# Nanobody substitutions against nitrogen regulatory protein P-II

A tryptophan set in a helix is the landmark of this site on nitrogen regulatory protein P-II from Nitrospirota. Around it lie alanines, a leucine and several charged side chains, with a second tryptophan in a loop.

Target sequence: MQMLMIVFRSSLKERVDELLRDCDVRQFTEINEAVGQGQSGPAEGAQFYPGTNTIVLVALDDAHVEKVAQAVQAWCRQVEDHPGWQRPSIRVFAFPCTQIA

Starting nanobody sequence: QWQLVESGGGLVQAGGSLRLSCTASGFDISIYTMGWYRQTAGNEREWVAFIKLFNKTKYADSVKGRFTISRDNAKNTVYLQMNSLKPEDTAVYYCATLPLYVNPRTGEPPYWGQGTPVTVSS

Folding the sequences together gives this model.
Amino acid sequence: MQMLMIVFRSSLKERVDELLRDCDVRQFTEINEAVGQGQSGPAEGAQFYPGTNTIVLVALDDAHVEKVAQAVQAWCRQVEDHPGWQRPSIRVFAFPCTQIA
Amino acid sequence: QWQLVESGGGLVQAGGSLRLSCTASGFDISIYTMGWYRQTAGNEREWVAFIKLFNKTKYADSVKGRFTISRDNAKNTVYLQMNSLKPEDTAVYYCATLPLYVNPRTGEPPYWGQGTPVTVSS
């Protein structure tokens, strides 16, 4: 069993909800309006966007985790087919976990 | 260069069956939503069926139970099996590729094939 932590720009909420439905993820915890900090690399002058991240937490078995990973990878892969598209601001982390209660 | 080529249309009597095929080139259909639309003269194209990731399917009410969408990712091909055809199914049928999880503000249109005509005679 793994805990998925899905961190995404809150503007993507409707798209992430669609992805989760496609993956048969129906029950999860959502943390809205999380504030992130930081800038990186050559984009140091990049805009500070007004907005927040949203975090989805859900514990899934390994086969189900793989399904979610495939959907996110497919979404991100499409950027390579479409010049000018921006990569969606979404990251997925998986941690081993045990449900105690 | 992306291409979608439909085939299998034609003339059929009411109650009959046809199988449409759509072969894609230049991209991998396995990471897209693939679909069929149809258009009658003087009307806008209407949605018929979609096949999404993990082979999840969705059908318009007017075709549910009669039409089946499927795909063969190894052949990069999408199918529409049309059974119990009615004269109201007469249209040009278009294969389409829809991006996954598109930002609505960028509004990328679907990619279309050339269409294959279907005529159902009474």
């Amino acid at each position: 069993m793994q805990m998925l932590m899905i961190v995404f720009r809150s503007s993507l909420k409707e798209r992430v909800d669609e992805l989760l439905r496609d993956c048969d993820v129906r029950q999860f915890t959502e943390i809205n309006e999380a504030v992130g900090q930081g800038q990186s690399g050559p984009a140091e002058g990049a805009q500070f966007y007004p907005g927040t991240n949203t975090i989805v937490l859900v514990a899934l078995d390994d086969a189900h985790v793989e399904k979610v990973a495939q959907a996110v990878q497919a979404w991100c892969r499409q950027v390579e087919d479409h010049p000018g598209w921006q990569r969606p601001s979404i990251r997925v982390f998986a941690f081993p976990c045990t449900q105690i209660a | 260069q992306w291409q979608l080529v439909e085939s299998g249309g034609g003339l059929v009597q009411a109650g009959g069956s046809l199988r449409l095929s759509c072969t894609a080139s230049g991209f991998d259909i396995s990471i897209y939503t693939m679909g069929w639309y149809r258009q009658t003269a003087g009307n806008e194209r209407e949605w018929v069926a979609f096949i999404k990731l993990f082979n999840k399917t969705k059908y318009a009410d007017s075709v549910k139970g009669r039409f089946t969408i499927s795909r063969d990712n190894a052949k990069n091909t999408v199918y529409l099996q049309m059974n119990s055809l009615k004269p109201e199914d007469t249209a040009v049928y278009y294969c389409a590729t829809l991006p996954l999880y598109v930002n609505p503000r960028t509004g990328e249109p679907p990619y279309w094939g050339q269409g294959t005509p279907v005529t159902v005679s009474s």

Every structure here is a computer model, and every effect on binding is predicted from those models rather than measured. Numbering runs sequentially along each chain and follows no antibody scheme. Each mutant is compared with the reference, the best design so far, and its substitutions carry forward only if it becomes the new reference.

## 1. K52R

Problem: Binder K52, in CDR2, forms a salt bridge with target D22. Which direction does predicted binding move with K52R?

Solution: Nowhere; it stays about flat. Arginine bridges to both E18 and D22 on the target, but the pose shifts and other contacts are exchanged, which may cancel the benefit.

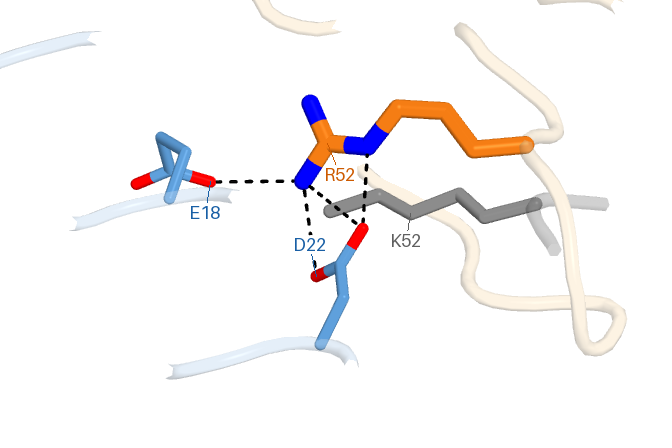
K52R beside target E18 and D22, with the old side chain gray, the new one orange and target residues blue. Each close-up shows one of several predicted models, with close polar atoms joined by dashes; only those that persist from model to model count as bonds in the text.

## 2. K52T and P99L

Problem: Binder K52 pairs with target D22, and P99 in CDR3 rests against target W85. Say we introduce K52T and P99L. Gain, loss, or no real change in binding?

Solution: A predicted loss. T52 hydrogen-bonds to target D22, and L99 reaches target R15, Q78 and W85. The salt bridge disappears, however, and binder Y101 leaves target W75. Either substitution could be responsible.

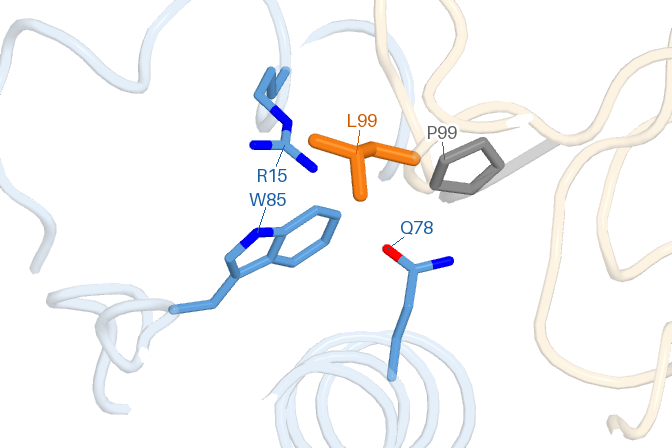
P99L with target R15, Q78 and W85.

## 3. F54R

Problem: Binder F54, in CDR2, lies against target D22, C23, K67, Q70 and A71. Claim: the F54R mutant and the reference bind about equally. True or false?

Solution: False; the mutant is predicted to bind worse. Arginine keeps only target K67, and the pose shifts. A flexible, positive side chain next to a lysine probably cannot replace a ring that spans this patch.

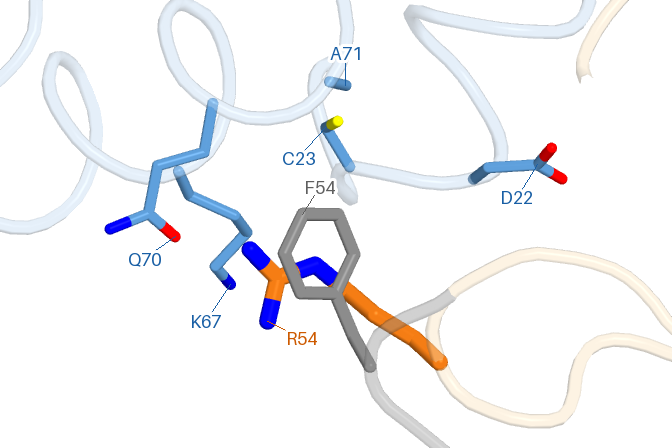
F54R with target D22, C23, K67, Q70 and A71.

## 4. Y32Q

Problem: Binder Y32, in CDR1, touches target Q78 and hydrogen-bonds to target D81 and H82. What is your best estimate: does Y32Q strengthen, weaken or preserve binding?

Solution: It weakens it, by the computed estimate. Glutamine keeps the bond to target H82 and meets W85, but loses Q78 and D81. Several other binder contacts also go, which may add to the cost.

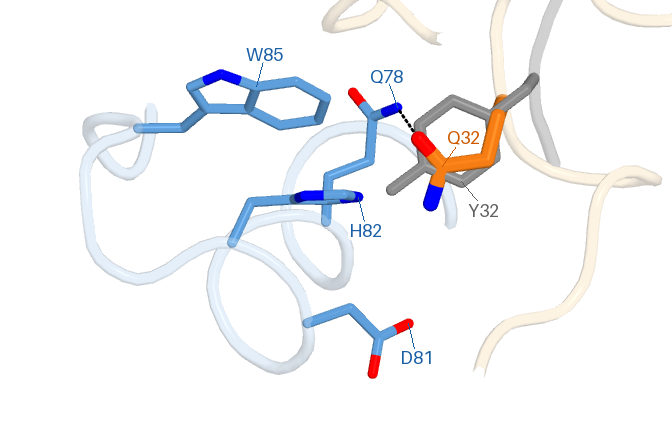
Y32Q with target Q78, D81, H82 and W85.

## 5. L53M

Problem: Binder L53, in CDR2, covers target A71 and A74. Does L53M do anything to binding at all?

Solution: Not really; it is predicted to be neutral. Methionine covers the same two alanines, which suggests that either medium-sized nonpolar side chain suits this surface.

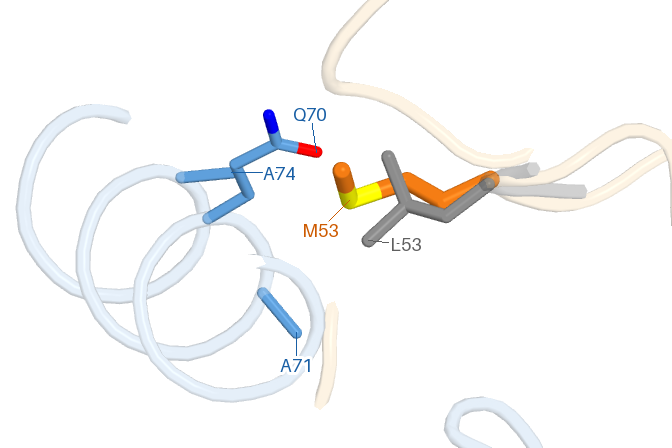
L53M with target Q70, A71 and A74.

## 6. I31D

Problem: Binder I31, in CDR1, nestles against target A74, R77 and Q78. Is I31D predicted to strengthen or weaken binding?

Solution: It is predicted to weaken it. Aspartate forms a salt bridge with target R77 but gives up the isoleucine's packing. A charge must shed water to pair, so the bridge probably fails to repay the lost nonpolar contact.

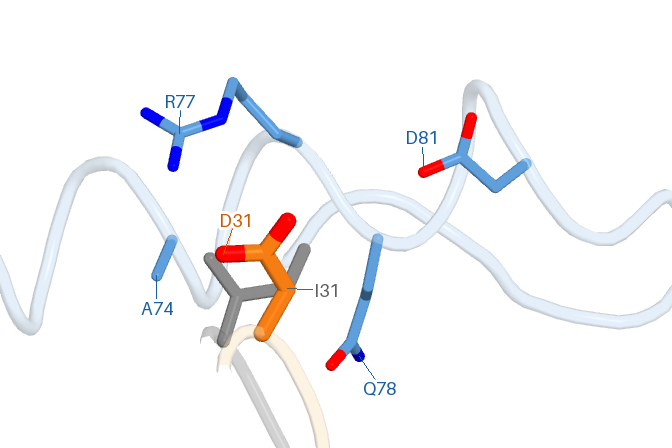
I31D with target A74, R77, Q78 and D81.

## 7. P99E and Y101G

Problem: Binder P99 touches target W85. Binder Y101, also in CDR3, sits against target R15, E18, L19 and W75, hydrogen-bonding to D22 and, through its backbone, to W75. Which way does predicted binding move with P99E and Y101G?

Solution: It stays roughly level. G101 only grazes the target, while E99 keeps target W85 and gains a salt bridge with R15. A gain may offset a loss, but the pair does not separate their effects.

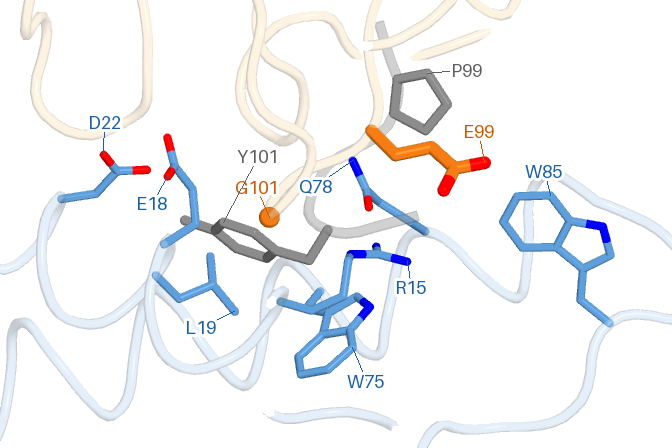
Y101G and P99E with target R15, E18, L19, D22, W75, Q78 and W85.

## 8. Y32S

Problem: Binder Y32 contacts target Q78, D81 and H82. Say we build in Y32S. Gain, loss, or no real change in binding?

Solution: No real change is predicted. Serine hardly reaches target Q78, but binder F27 now meets target H82 and the backbone of binder L98 bonds to target Q78. These neighbors may compensate for the missing ring.

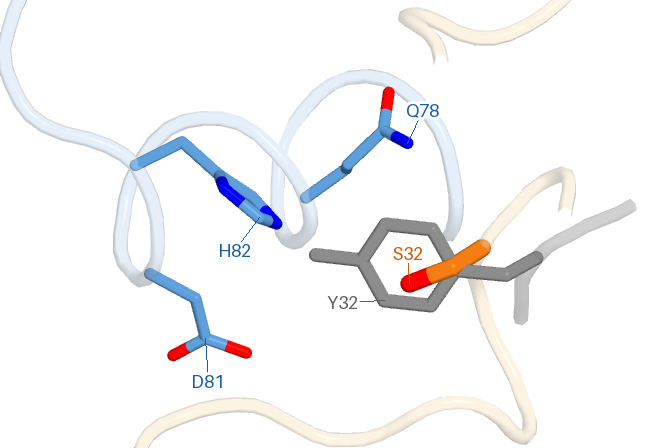
Y32S with target Q78, D81 and H82.

## 9. Y101F

Problem: Binder Y101 lies among target R15, E18, L19 and W75, with its hydroxyl bonded to D22. Claim: the Y101F mutant and the reference bind about equally. True or false?

Solution: False; the mutant is predicted to bind better and becomes the reference. Phenylalanine loses the tyrosine's hydrogen bonds but keeps its packing and adds target A71. The backbone of binder L100 also gains a bond to target R15. This partly nonpolar pocket seems to prefer a ring without a hydroxyl.

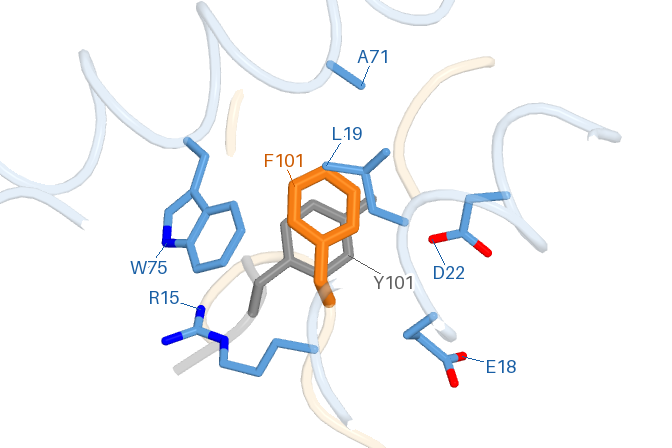
Y101F with target R15, E18, L19, D22, A71 and W75.

## 10. I31T and N55D

Problem: In the reference, now carrying F101, binder I31 touches target A74, R77 and Q78, with a backbone bond to Q78. Binder N55, in CDR2, has no lasting target contact. Would you estimate that I31T with N55D strengthens, weakens or preserves binding?

Solution: The pair is expected to weaken it. T31 retains only the backbone bond, and D55 stays unengaged. Lost packing at position 31 is a plausible cause, though the added charge may matter too.

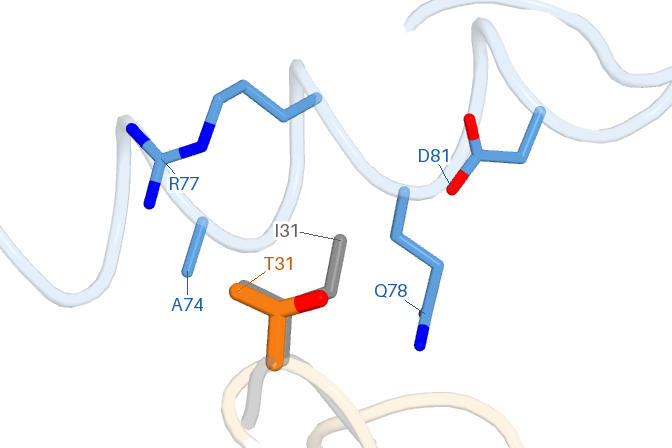
I31T with target A74, R77, Q78 and D81.

## 11. Y32S

Problem: Binder Y32 still contacts target Q78, D81 and H82. With F101 in the binder, does Y32S do anything to binding?

Solution: Not really; the prediction is again neutral. Serine loses both hydrogen bonds, while binder F27 settles against target D81 and H82 and binder L98 bonds to target Q78. Compensation again seems likely.

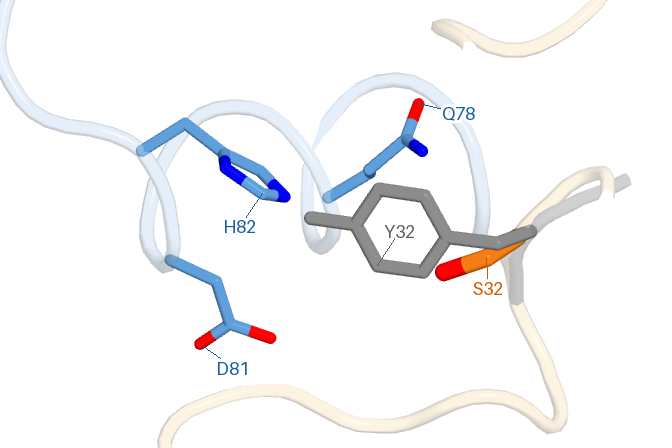
Y32S with target Q78, D81 and H82.

## 12. L53Y and F101V

Problem: Binder L53 covers target A71 and A74, and binder F101 contacts target R15, E18, L19, A71 and W75. Is L53Y with F101V predicted to strengthen or weaken binding?

Solution: It is predicted to weaken it greatly. Y53 adds target Q70, whereas V101 loses target E18 and A71. Valine probably underfills the pocket, although the bulkier tyrosine may share the blame.

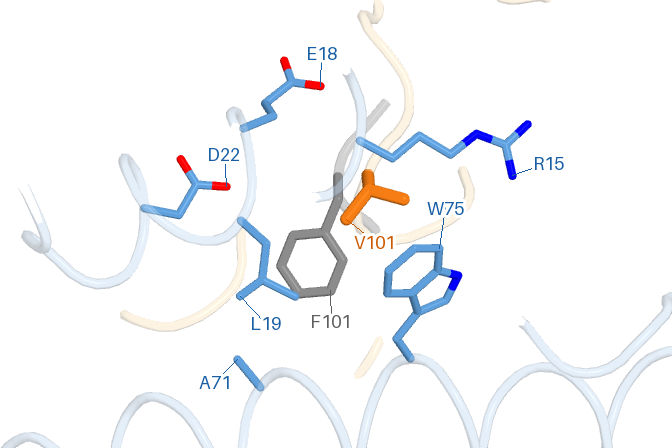
F101V with target R15, E18, L19, D22, A71 and W75.

## 13. L53M and F101E

Problem: Binder L53 lies over the two target alanines, and F101 occupies the pocket beside target W75. Which direction does predicted binding move with L53M and F101E?

Solution: Steeply downward. M53 keeps both alanines. E101 hydrogen-bonds to target W75 and touches W85 but abandons the rest of the pocket. Since L53M alone is neutral in the starting design, glutamate is the likely cause, its charge being poorly suited to target L19 and acidic E18.

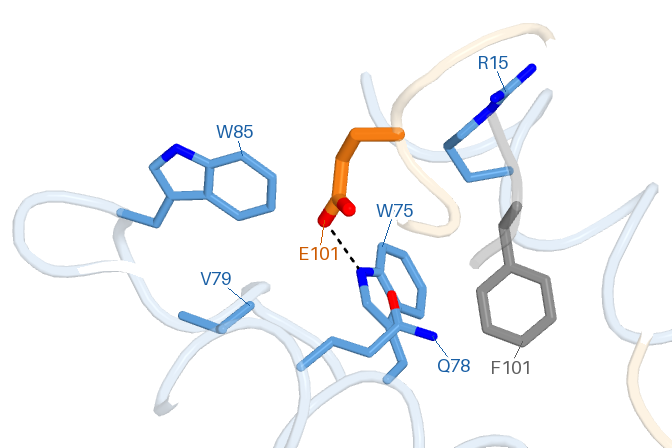
F101E, with the old binder laid onto the new pose, beside target R15, W75, Q78, V79 and W85.

## 14. Y32A and F101V

Problem: Binder Y32 bonds to target D81 and H82, and F101 fills the pocket at target W75. Say we introduce Y32A and F101V. Gain, loss, or no real change in binding?

Solution: A large predicted loss. A32 merely brushes target Q78, and V101 again misses target E18 and A71. Both mutants containing F101V fare badly, which casts suspicion on valine, but neither tests it alone.

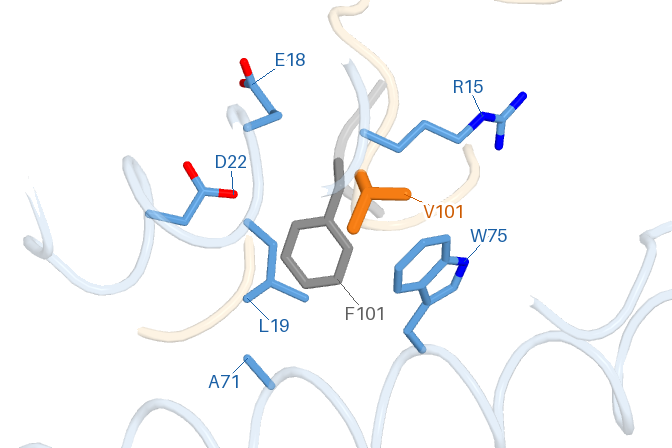
F101V with target R15, E18, L19, D22, A71 and W75.

## 15. I31Q and K56H

Problem: Binder I31 rests on target A74, R77 and Q78. Binder K56, in CDR2, touches target D22 and forms a salt bridge with D24, near the target's positive R26. Claim: the I31Q and K56H mutant binds about as well as the reference. True or false?

Solution: False; it is predicted to bind far worse. Q31 makes only glancing contact, and H56 bonds to the backbone of target D22 without bridging to D24. Lost packing and lost charge pairing may both contribute.

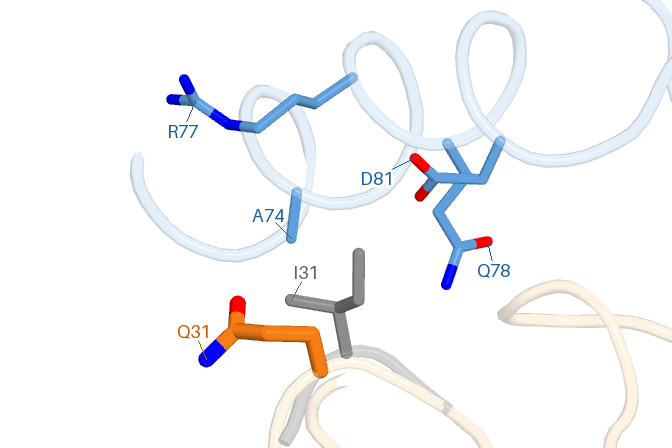
I31Q with target A74, R77, Q78 and D81.

## 16. I31L and L100I

Problem: Binder I31 touches target A74, R77 and Q78. Binder L100, in CDR3, lies against target A74 and Q78, with backbone bonds to R15 and Q78. By your estimate, does I31L with L100I strengthen, weaken or preserve binding?

Solution: It weakens it, as modelled. L31 keeps the same partners, and I100 keeps its backbone bonds while trading packing on target Q78 for W75. The contacts do not clearly explain the loss; altered branching at either position may spoil the fit.

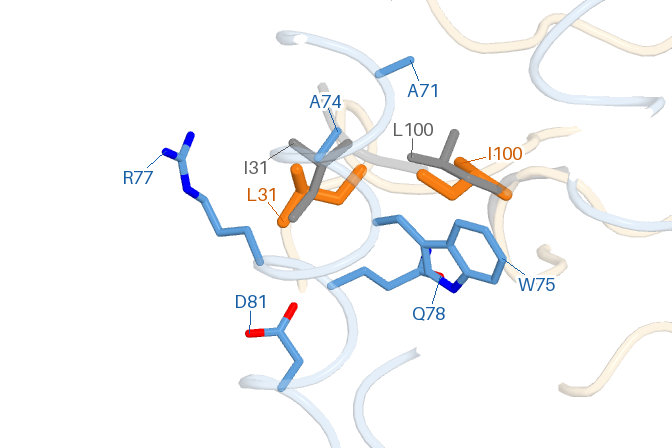
L100I and I31L with target A71, A74, W75, R77, Q78 and D81.

## 17. P110L

Problem: Binder P110, in CDR3, makes no consistent contact with the target. Does P110L do anything to binding at all?

Solution: Yes, it is predicted to strengthen it, and L110 joins F101 in the reference. Leucine reaches target W85, probably adding nonpolar contact with the indole ring that compact proline cannot supply.

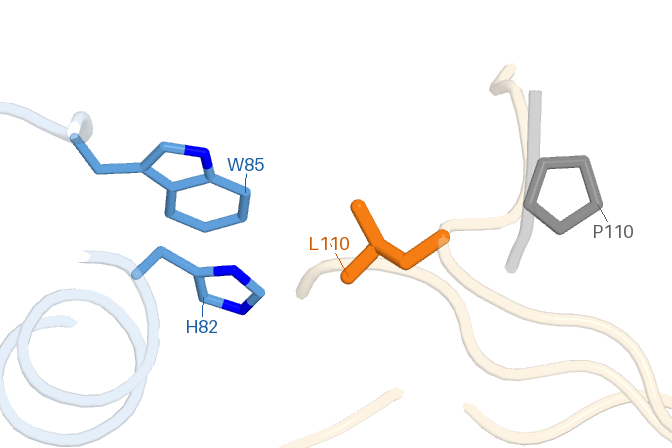
P110L with target H82 and W85.

## 18. K58L and P99E

Problem: Binder K58, in CDR2, has no stable target partner, and P99 leans on target W85. Is K58L with P99E predicted to strengthen or weaken binding?

Solution: It is predicted to strengthen it, and both substitutions enter the reference. L58 stays out of steady contact. E99 keeps target W85 and adds packing and a salt bridge with target R15. That charge pair is a plausible explanation, but neither substitution is tested alone.

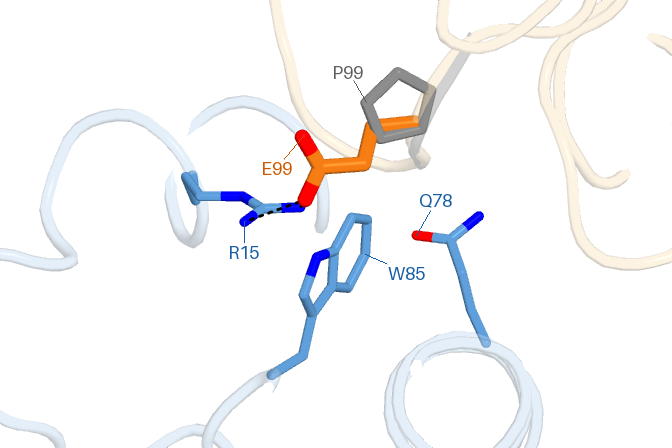
P99E with target R15, Q78 and W85.

## 19. Y32V

Problem: Binder Y32 retains its contact with target Q78 and its bonds to D81 and H82. Which direction does predicted binding move with Y32V?

Solution: Sharply downward, so Y32 stays. Valine touches only target Q78. Binder D28 also loses a salt bridge with target R77, and binder I31 its backbone bond to target Q78. Since serine is tolerated in earlier references, the missing tyrosine bonds seem an incomplete explanation; branched valine may disturb CDR1.

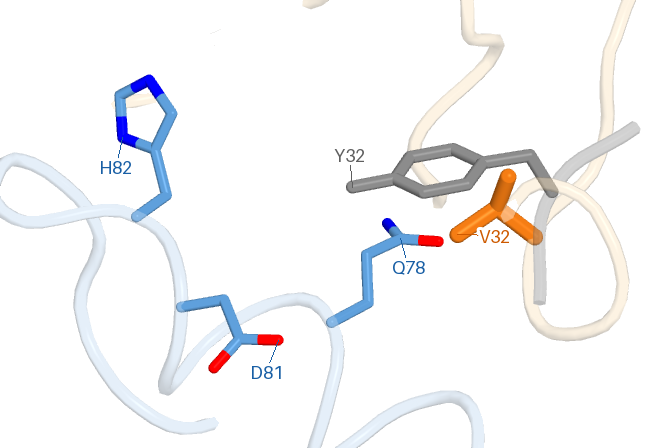
Y32V with target Q78, D81 and H82.

## What this target wants from a binder

The best design carries K58L, P99E, Y101F and P110L. It is predicted to bind far better than the start, and its interface is modelled with confidence.

Final sequence: QWQLVESGGGLVQAGGSLRLSCTASGFDISIYTMGWYRQTAGNEREWVAFIKLFNKTLYADSVKGRFTISRDNAKNTVYLQMNSLKPEDTAVYYCATLELFVNPRTGEPLYWGQGTPVTVSS

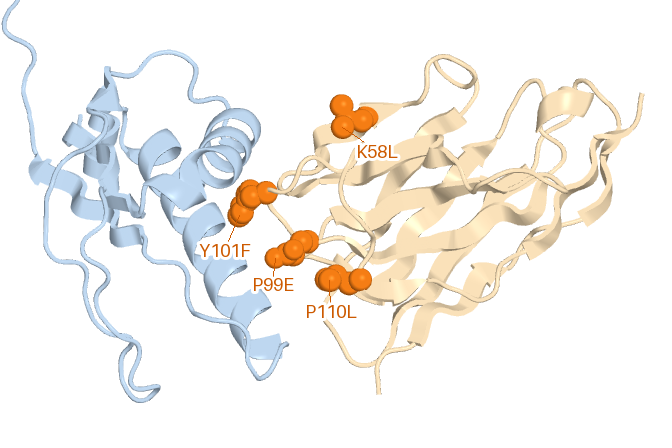
The whole final complex, with the target pale blue, the binder pale orange and side chains that differ from the start as orange spheres.

In CDR3, the predictions favor phenylalanine at binder position 101, in the pocket formed by target R15, E18, L19, A71 and W75. They also favor leucine at 110 against target W85, and keeping leucine at 100. Glutamate at 99, facing target R15, is favored in combination with leucine at 58.

Along the target helices, they favor keeping binder I31 and the ring of F54, with leucine or methionine at 53. Positive side chains at binder positions 52 and 56 complement target E18, D22 and D24. Binder position 32 suits tyrosine and, in the references tested, tolerates serine.

The predictions argue against trading packing for charge at binder positions 31, 54 and 101, and against glutamine or valine at 32. Polar residues at 31 and valine at 101 also look unfavorable, though that evidence comes mostly from paired substitutions.